# Shaping a minibinder against a DUF4145 protein

The target is a DUF4145 domain-containing protein from Alphaproteobacteria, possibly just one domain of it.

Target sequence: MARSKPENIYTTGADFARMFGRMEHALKRSGYLKADRKDAQADWAAYAKSLGAPFFDMVVANGIAKTLIGEPPRKLLADGLEWGPEHPAPLKNVAELIIEGVCRVRNSLIHGEKFVATGQWERDGQLVRDAFAVLIAAAEFAGPIKESNRPSQENARTKV

Starting minibinder, 78 residues: MSEGEEIREALRILAKELIKELPEFNSEELMIIGDIFQAKKLAEAGELSKERLREIAEKAKKFPKLGRMFSNRLGRFV

Here is the predicted structure of the unmutated complex.
């Protein structure tokens, strides 16, 4: 019964953006960097791969992101002029959860894009909260600092 | 068991409890939960200060459910 009331999407969005930025910083310091980039950019796809299917299964089992998984944000189609299906297919795995879920939500917020052309403000707020919860859960499940229990592992991604 | 070991164990248990109820928290609470998970990692590395734990406790106190969950596990250390 003590469920939080729907949040203002701007307030929830600001908190999510701050947490997303903290995670980006942690990913870069932990070696999740896109190759061949002039500036350091976090490699969220590599991070999703490191979390793996067990993370996705845990998120589903604990009901952490039901709206984000079941009713994900619409995607702007490749030509940039049309939206994809109003009701995109549910997210199926950890890569989709991170890239098509969390990262898509963050990019839409930063660029002022709506998740759905005329969607309910309550649903948009729920997508942001779910994405926020996924970030928090990912950090706990296998955050960048917890890749190894050895202090000498700062270059682990380059060693066999 | 040392106080440090007790704090680490309390944070481990609290983190499991928070994960099971994660959808029930608003964004302000999720920020604090993020701080709790970070504190857990710091404690595992032997780097968590009591001052940091108290700061988190003060933030959590403003929310009835999160504050109660925190206090149940960590209240005796702050």
């Amino acid at each position: 019964m003590a469920r939080s009331k729907p949040e203002n999407i701007y307030t929830t969005g600001a908190d999510f953006a701050r947490m997303f930025g903290r995670m980006e910083h942690a990913l870069k310091r932990s070696g999740y960097l896109k190759a061949d980039r002039k500036d350091a950019q976090a490699d969220w796809a590599a991070y999703a791969k490191s979390l793996g299917a067990p993370f996705f299964d845990m998120v589903v089992a604990n009901g952490i992101a039901k709206t984000l998984i079941g009713e994900p944000p619409r995607k702007l189609l490749a030509d940039g002029l049309e939206w994809g299906p109003e009701h995109p297919a549910p997210l199926k795995n950890v890569a989709e959860l991170i890239i098509e879920g969390v990262c898509r939500v963050r990019n839409s917020l930063i660029h002022g894009e709506k998740f759905v052309a005329t969607g309910q403000w309550e649903r948009d707020g729920q997508l942001v909260r779910d994405a926020f919860a996924v970030l928090i859960a990912a950090a706990e499940f296998a955050g960048p600092i917890k890749e190894s229990n050895r202090p000498s592992q700062e270059n682990a991604r380059t060693k066999v | 068991m040392s106080e440090g070991e007790e704090i680490r164990e309390a944070l481990r248990i609290l983190a499991k409890e928070l994960i099971k109820e994660l959808p029930e928290f608003n964004s302000e609470e999720l920020m604090i939960i993020g701080d709790i998970f970070q504190a857990k990692k710091l404690a595992e590395a032997g780097e968590l200060s009591k001052e940091r734990l108290r700061e988190i406790a003060e933030k959590a106190k403003k929310f009835p459910k999160l504050g109660r969950m925190f206090s149940n596990r960590l209240g005796r250390f702050v």

The site is mostly helical. The target's F132, A133, I136 and A137 form a nonpolar strip between R129 and E140, with I64, T12 and D15 nearby. The binder meets it with its first two helices and the loop joining them.

All structures and outcomes here are calculated, so a gain or loss in binding is a prediction, not a measurement. Each candidate is compared with the baseline, the best design so far, and every change is to the binder.

## Around the turn between the helices

The first candidate, F25L with S27L, is strongly disfavored by the calculation. L25, in the loop, gains a backbone hydrogen bond to target R129. But leucine cannot replace the hydroxyl of S27, on helix 2, and the hydrogen bonds from that position to target D15 and E7 disappear. The pose also shifts, obscuring which change matters more.

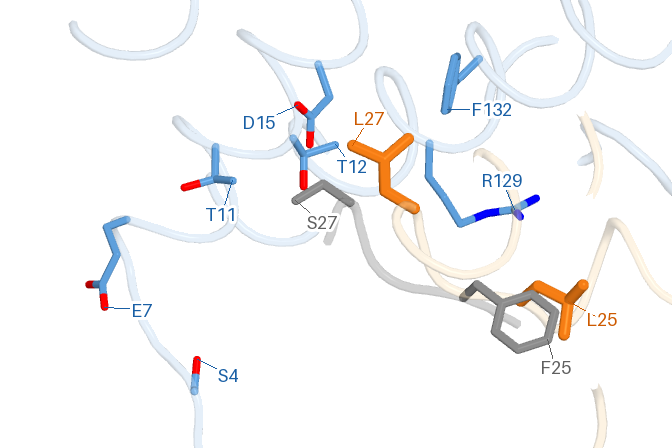
F25L and S27L near target E7, D15, R129 and F132, with old side chains gray, new ones orange and target residues blue. Here and below, any dashes link polar atoms that lie close in one sampled model; the discussion ignores those that don't recur across predictions.

The calculation favors P23S with E24S, which becomes the baseline. In helix 1, P23 rested against target I64; S23 instead makes a backbone hydrogen bond to target R129, which S24 also brushes. Removing proline's ring may free the backbone to approach the arginine, though either change could contribute.

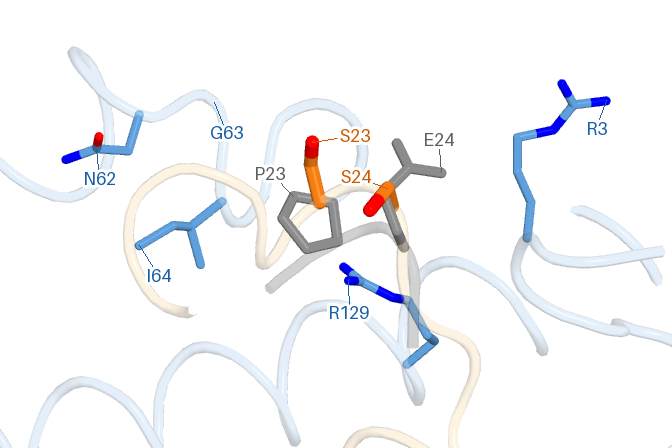
P23S and E24S beside target I64 and R129.

L22I with L30V is heavily disfavored, and no reliable complex emerges. In the baseline, L22 on helix 1 sits against target I64 and A133, while L30 on helix 2 spans target R129, F132, A133 and I136. Both replacements are nonpolar but branch close to the backbone, suggesting that shape matters here too.

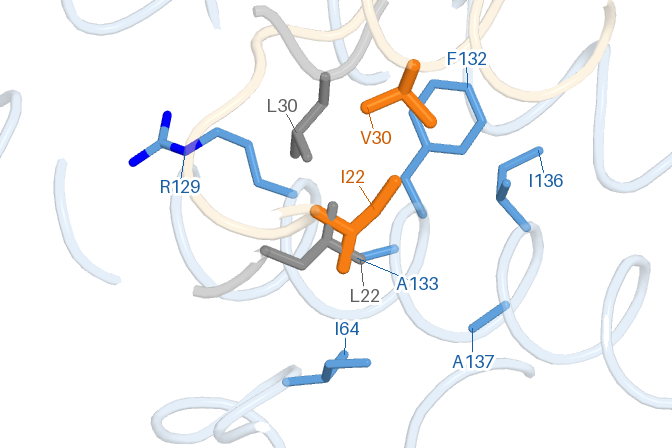
L22I and L30V with target I64, F132, A133 and I136.

S27N with L30F is disfavored. N27 trades serine's hydrogen bond to target T12 for one to D15, and F30 reaches the same target residues as leucine. Binder L22 loses its backbone bond to target R129, so the larger side chains may disturb the fit, despite new contacts elsewhere.

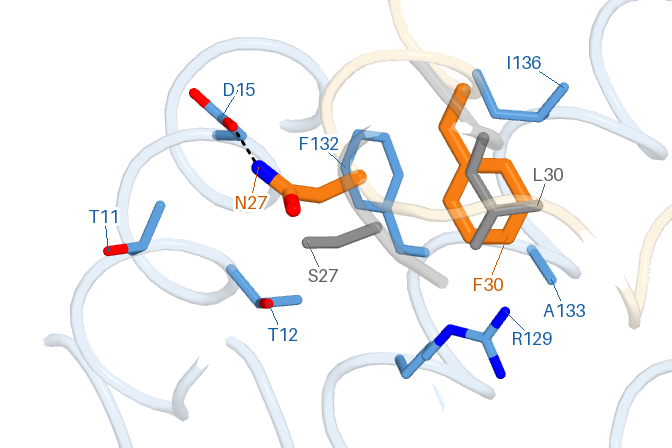
S27N and L30F near target T12, D15, R129 and F132.

## Along the strip and toward target E140

Pairing L22A with F37N is strongly disfavored by the calculation, which finds no dependable binding position. Alanine has little of leucine's reach toward target I64 and A133, and polar asparagine replaces a helix 2 ring that covered target I136 and E140. Lost nonpolar packing at either spot could be responsible.

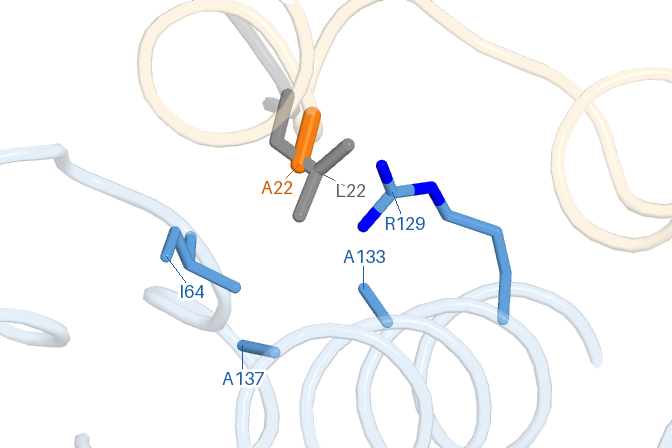
L22A beside target I64, R129, A133 and A137.

The calculation also disfavors K40A with K41S, farther along helix 2. K40 formed a salt bridge with target E140, and K41 hydrogen-bonded to the backbone of target A139. In the shifted pose, A40 has no lasting contact and S41 lies against target K146. The short replacements probably lack the reach and charge this edge needs.

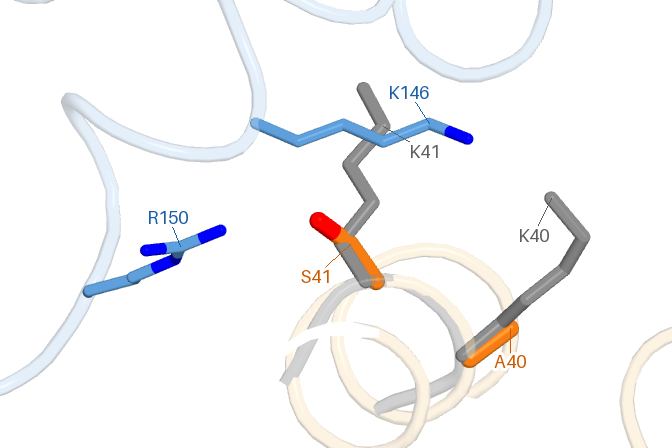
K40A and K41S with target K146 and R150, the old binder overlaid on the new pose.

## Helix 1 and the start of helix 2

I19M with S23G is favored, and both carry forward. I19 contacted target A137; the longer, flexible methionine also reaches target M58 and E140. G23 gives up serine's backbone bond here and only skims target G63, I64 and R129, while binder L22 gains contact with target A137. Broader packing is a plausible cause, although neither change is tested alone.

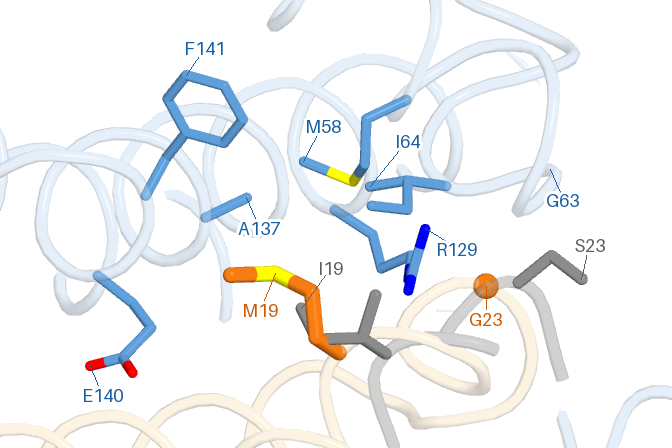
I19M and S23G among target M58, I64, R129, A137 and E140.

For L22T with S27N, the outcome is sharply unfavorable, with no trustworthy pose. Threonine puts a shorter, polar group where leucine met target I64 and A137. Asparagine replaces a serine that hydrogen-bonded to target E7 and T12. Since an earlier N27 candidate still docked, position 22 is the likelier culprit.

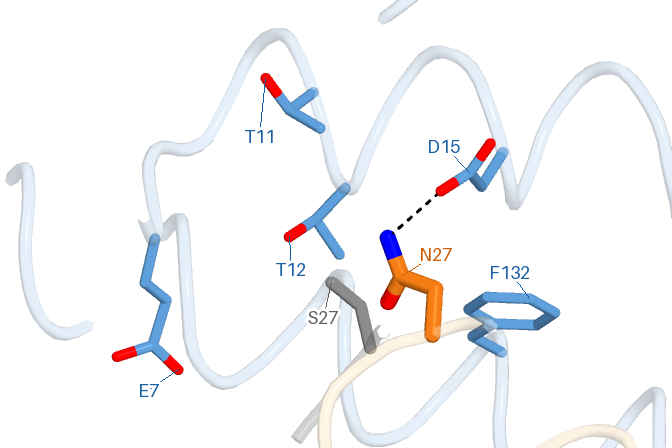
S27N near target E7, T12, D15 and F132.

The calculation strongly disfavors G23E with I33L. E23 presses against target G63 and makes a backbone bond to R129, while position 33, on helix 2, still just grazes target I136. The pose moves, and binder S27 loses its bonds to target E7. Glutamate may be too bulky for this turn.

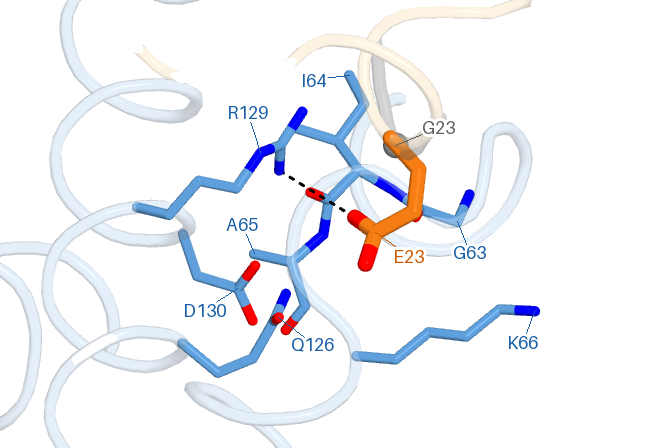
G23E beside target G63, I64, R129 and D130.

S27G with M31Q is favored by the calculation and becomes the baseline. G27 gives up the hydrogen bonds to target E7 and T12, retaining only light contact with T12, R129 and F132. Q31 meets target D15 and F132 as methionine did, and its amide may better suit a neighboring aspartate. The contacts do not explain the gain, but serine's bonds are evidently dispensable in this pairing.

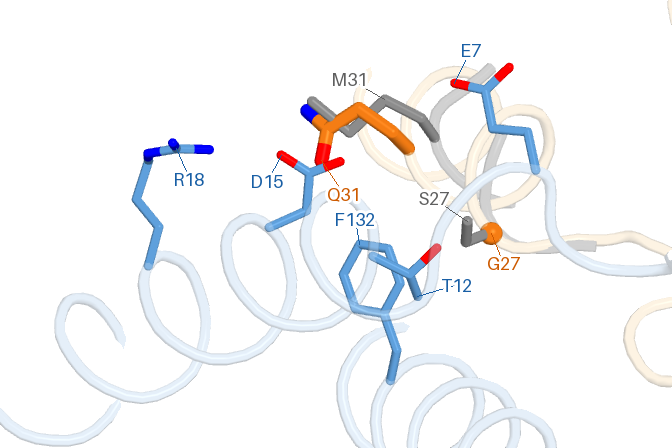
S27G and M31Q near target E7, T12, D15 and F132.

## The outer side of helix 2

E28M with L48A leaves the prediction about level, so the baseline stays. Position 28, on helix 2, goes from no sustained contact to a faint touch on target T12. Loop position 48 stays clear of the target either way.

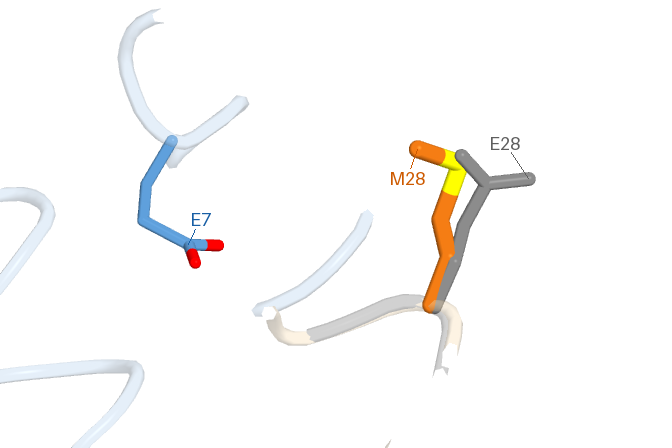
E28M with target E7.

The calculation has no real preference about E28S with I33V either. S28 brushes target T12, and valine keeps isoleucine's marginal contact with target I136. Neither position seems to bear much load.

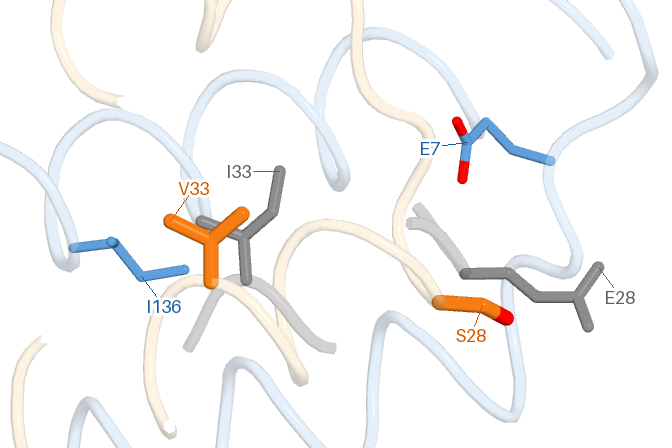
E28S and I33V with target E7 and I136.

E28F with E47D is neither favored nor disfavored. Unlike glutamate, the new ring lies against target K5, N8 and T11, while loop position 47 remains out of contact. An aromatic group may gain little from such polar neighbors.

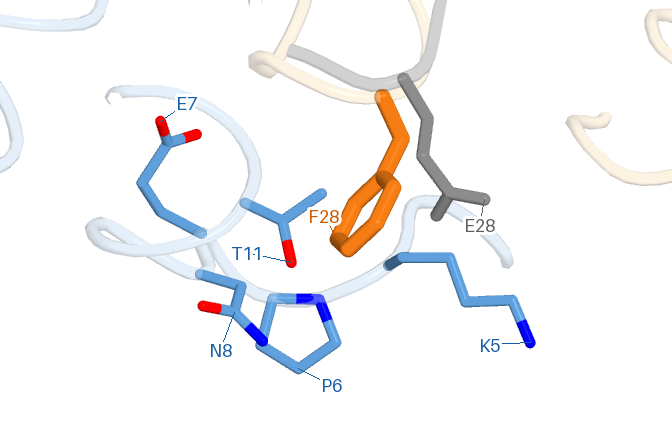
F28, from the change E28F, beside target K5, N8 and T11.

## The central strip and its margins

S24W with L30W is strongly disfavored, leaving the binder without a credible placement. S24 only brushed target R129, but L30 fitted against R129, F132, A133 and I136. Tryptophan may overfill that space, consistent with the earlier F30 result, though W24 could also interfere.

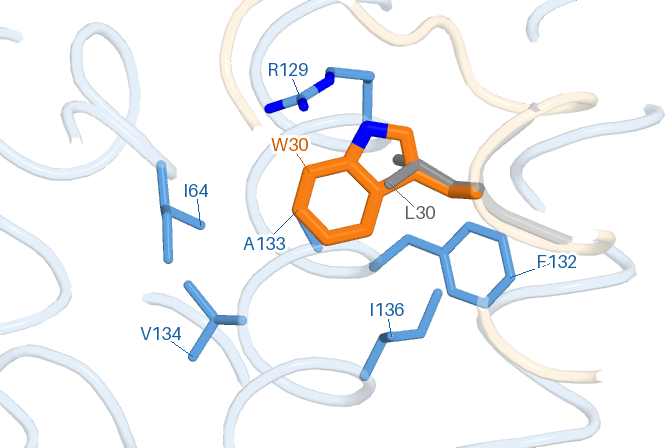
L30W near target R129, F132, A133 and I136, with the variant overlaid on the baseline pose.

The calculation weighs heavily against E5Q with L22E, again yielding no reliable complex. E5, on helix 1, had no persistent target contact. Suspicion therefore falls on position 22, where a charge replaces leucine against the nonpolar target residues I64, A133 and A137.

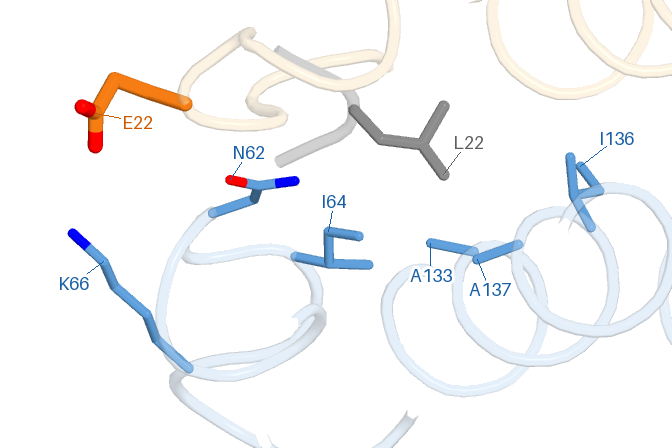
L22E near target I64, A133 and A137, with the variant overlaid on the baseline pose.

A15L with A43D is strongly disfavored as well. On helix 1, leucine turns a slight touch on target E140 into fuller contact, but binder M19 loses its backbone bond to target N62. Position 43, on helix 2, contacts the target in neither form. L15 might crowd the interface, or aspartate might unsettle the binder's helix; the contacts cannot decide.

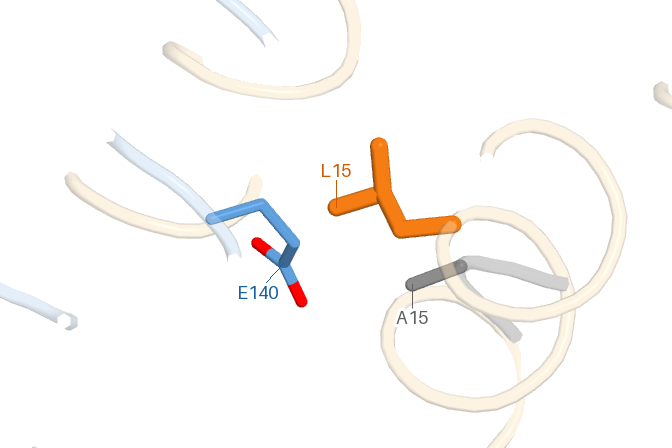
A15L beside target E140.

K20Q with G46V makes little difference to the calculation and is not kept. On helix 1, glutamine grazes target N62 as lysine did, and loop position 46 remains away from the target. The charge at position 20 appears unimportant.

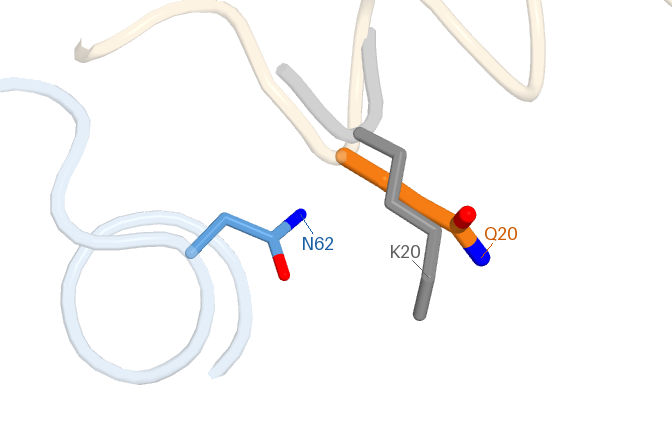
K20Q beside target N62.

## What this target wants

The best design carries I19M, P23G (by way of serine), E24S, S27G and M31Q. The calculation favors it strongly over the start and models its interface with confidence.

Final sequence: MSEGEEIREALRILAKELMKELGSFNGEELQIIGDIFQAKKLAEAGELSKERLREIAEKAKKFPKLGRMFSNRLGRFV

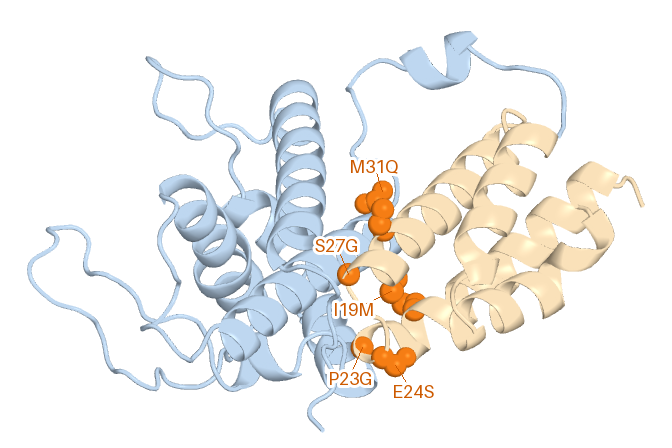
The final complex, with the target pale blue, the binder pale orange and side chains that differ from the start as orange spheres.

Because changes come in pairs, single-position preferences are inferences. The predictions favor leucines at binder positions 22 and 30 over the target's nonpolar strip, with M19 reaching toward target M58 and F37 covering target I136. Every candidate that replaces either leucine fares worse.

Around the turn, they favor small residues, G23, S24 and G27, with the backbones of binder residues 22, 23 and 25 hydrogen-bonding to target R129. Binder Q31 suits the border between target D15 and F132. At the far edge, they favor long, positive side chains: K40 to pair with target E140, and K41 to reach the backbone of target A139.

The things to avoid are polarity or altered shape at the central leucines, bulk at positions 23 and 27, shortening both lysines, and combining A15L with A43D. Binder positions 20, 28 and 46 to 48 tolerate the substitutions tried but offer no predicted gain.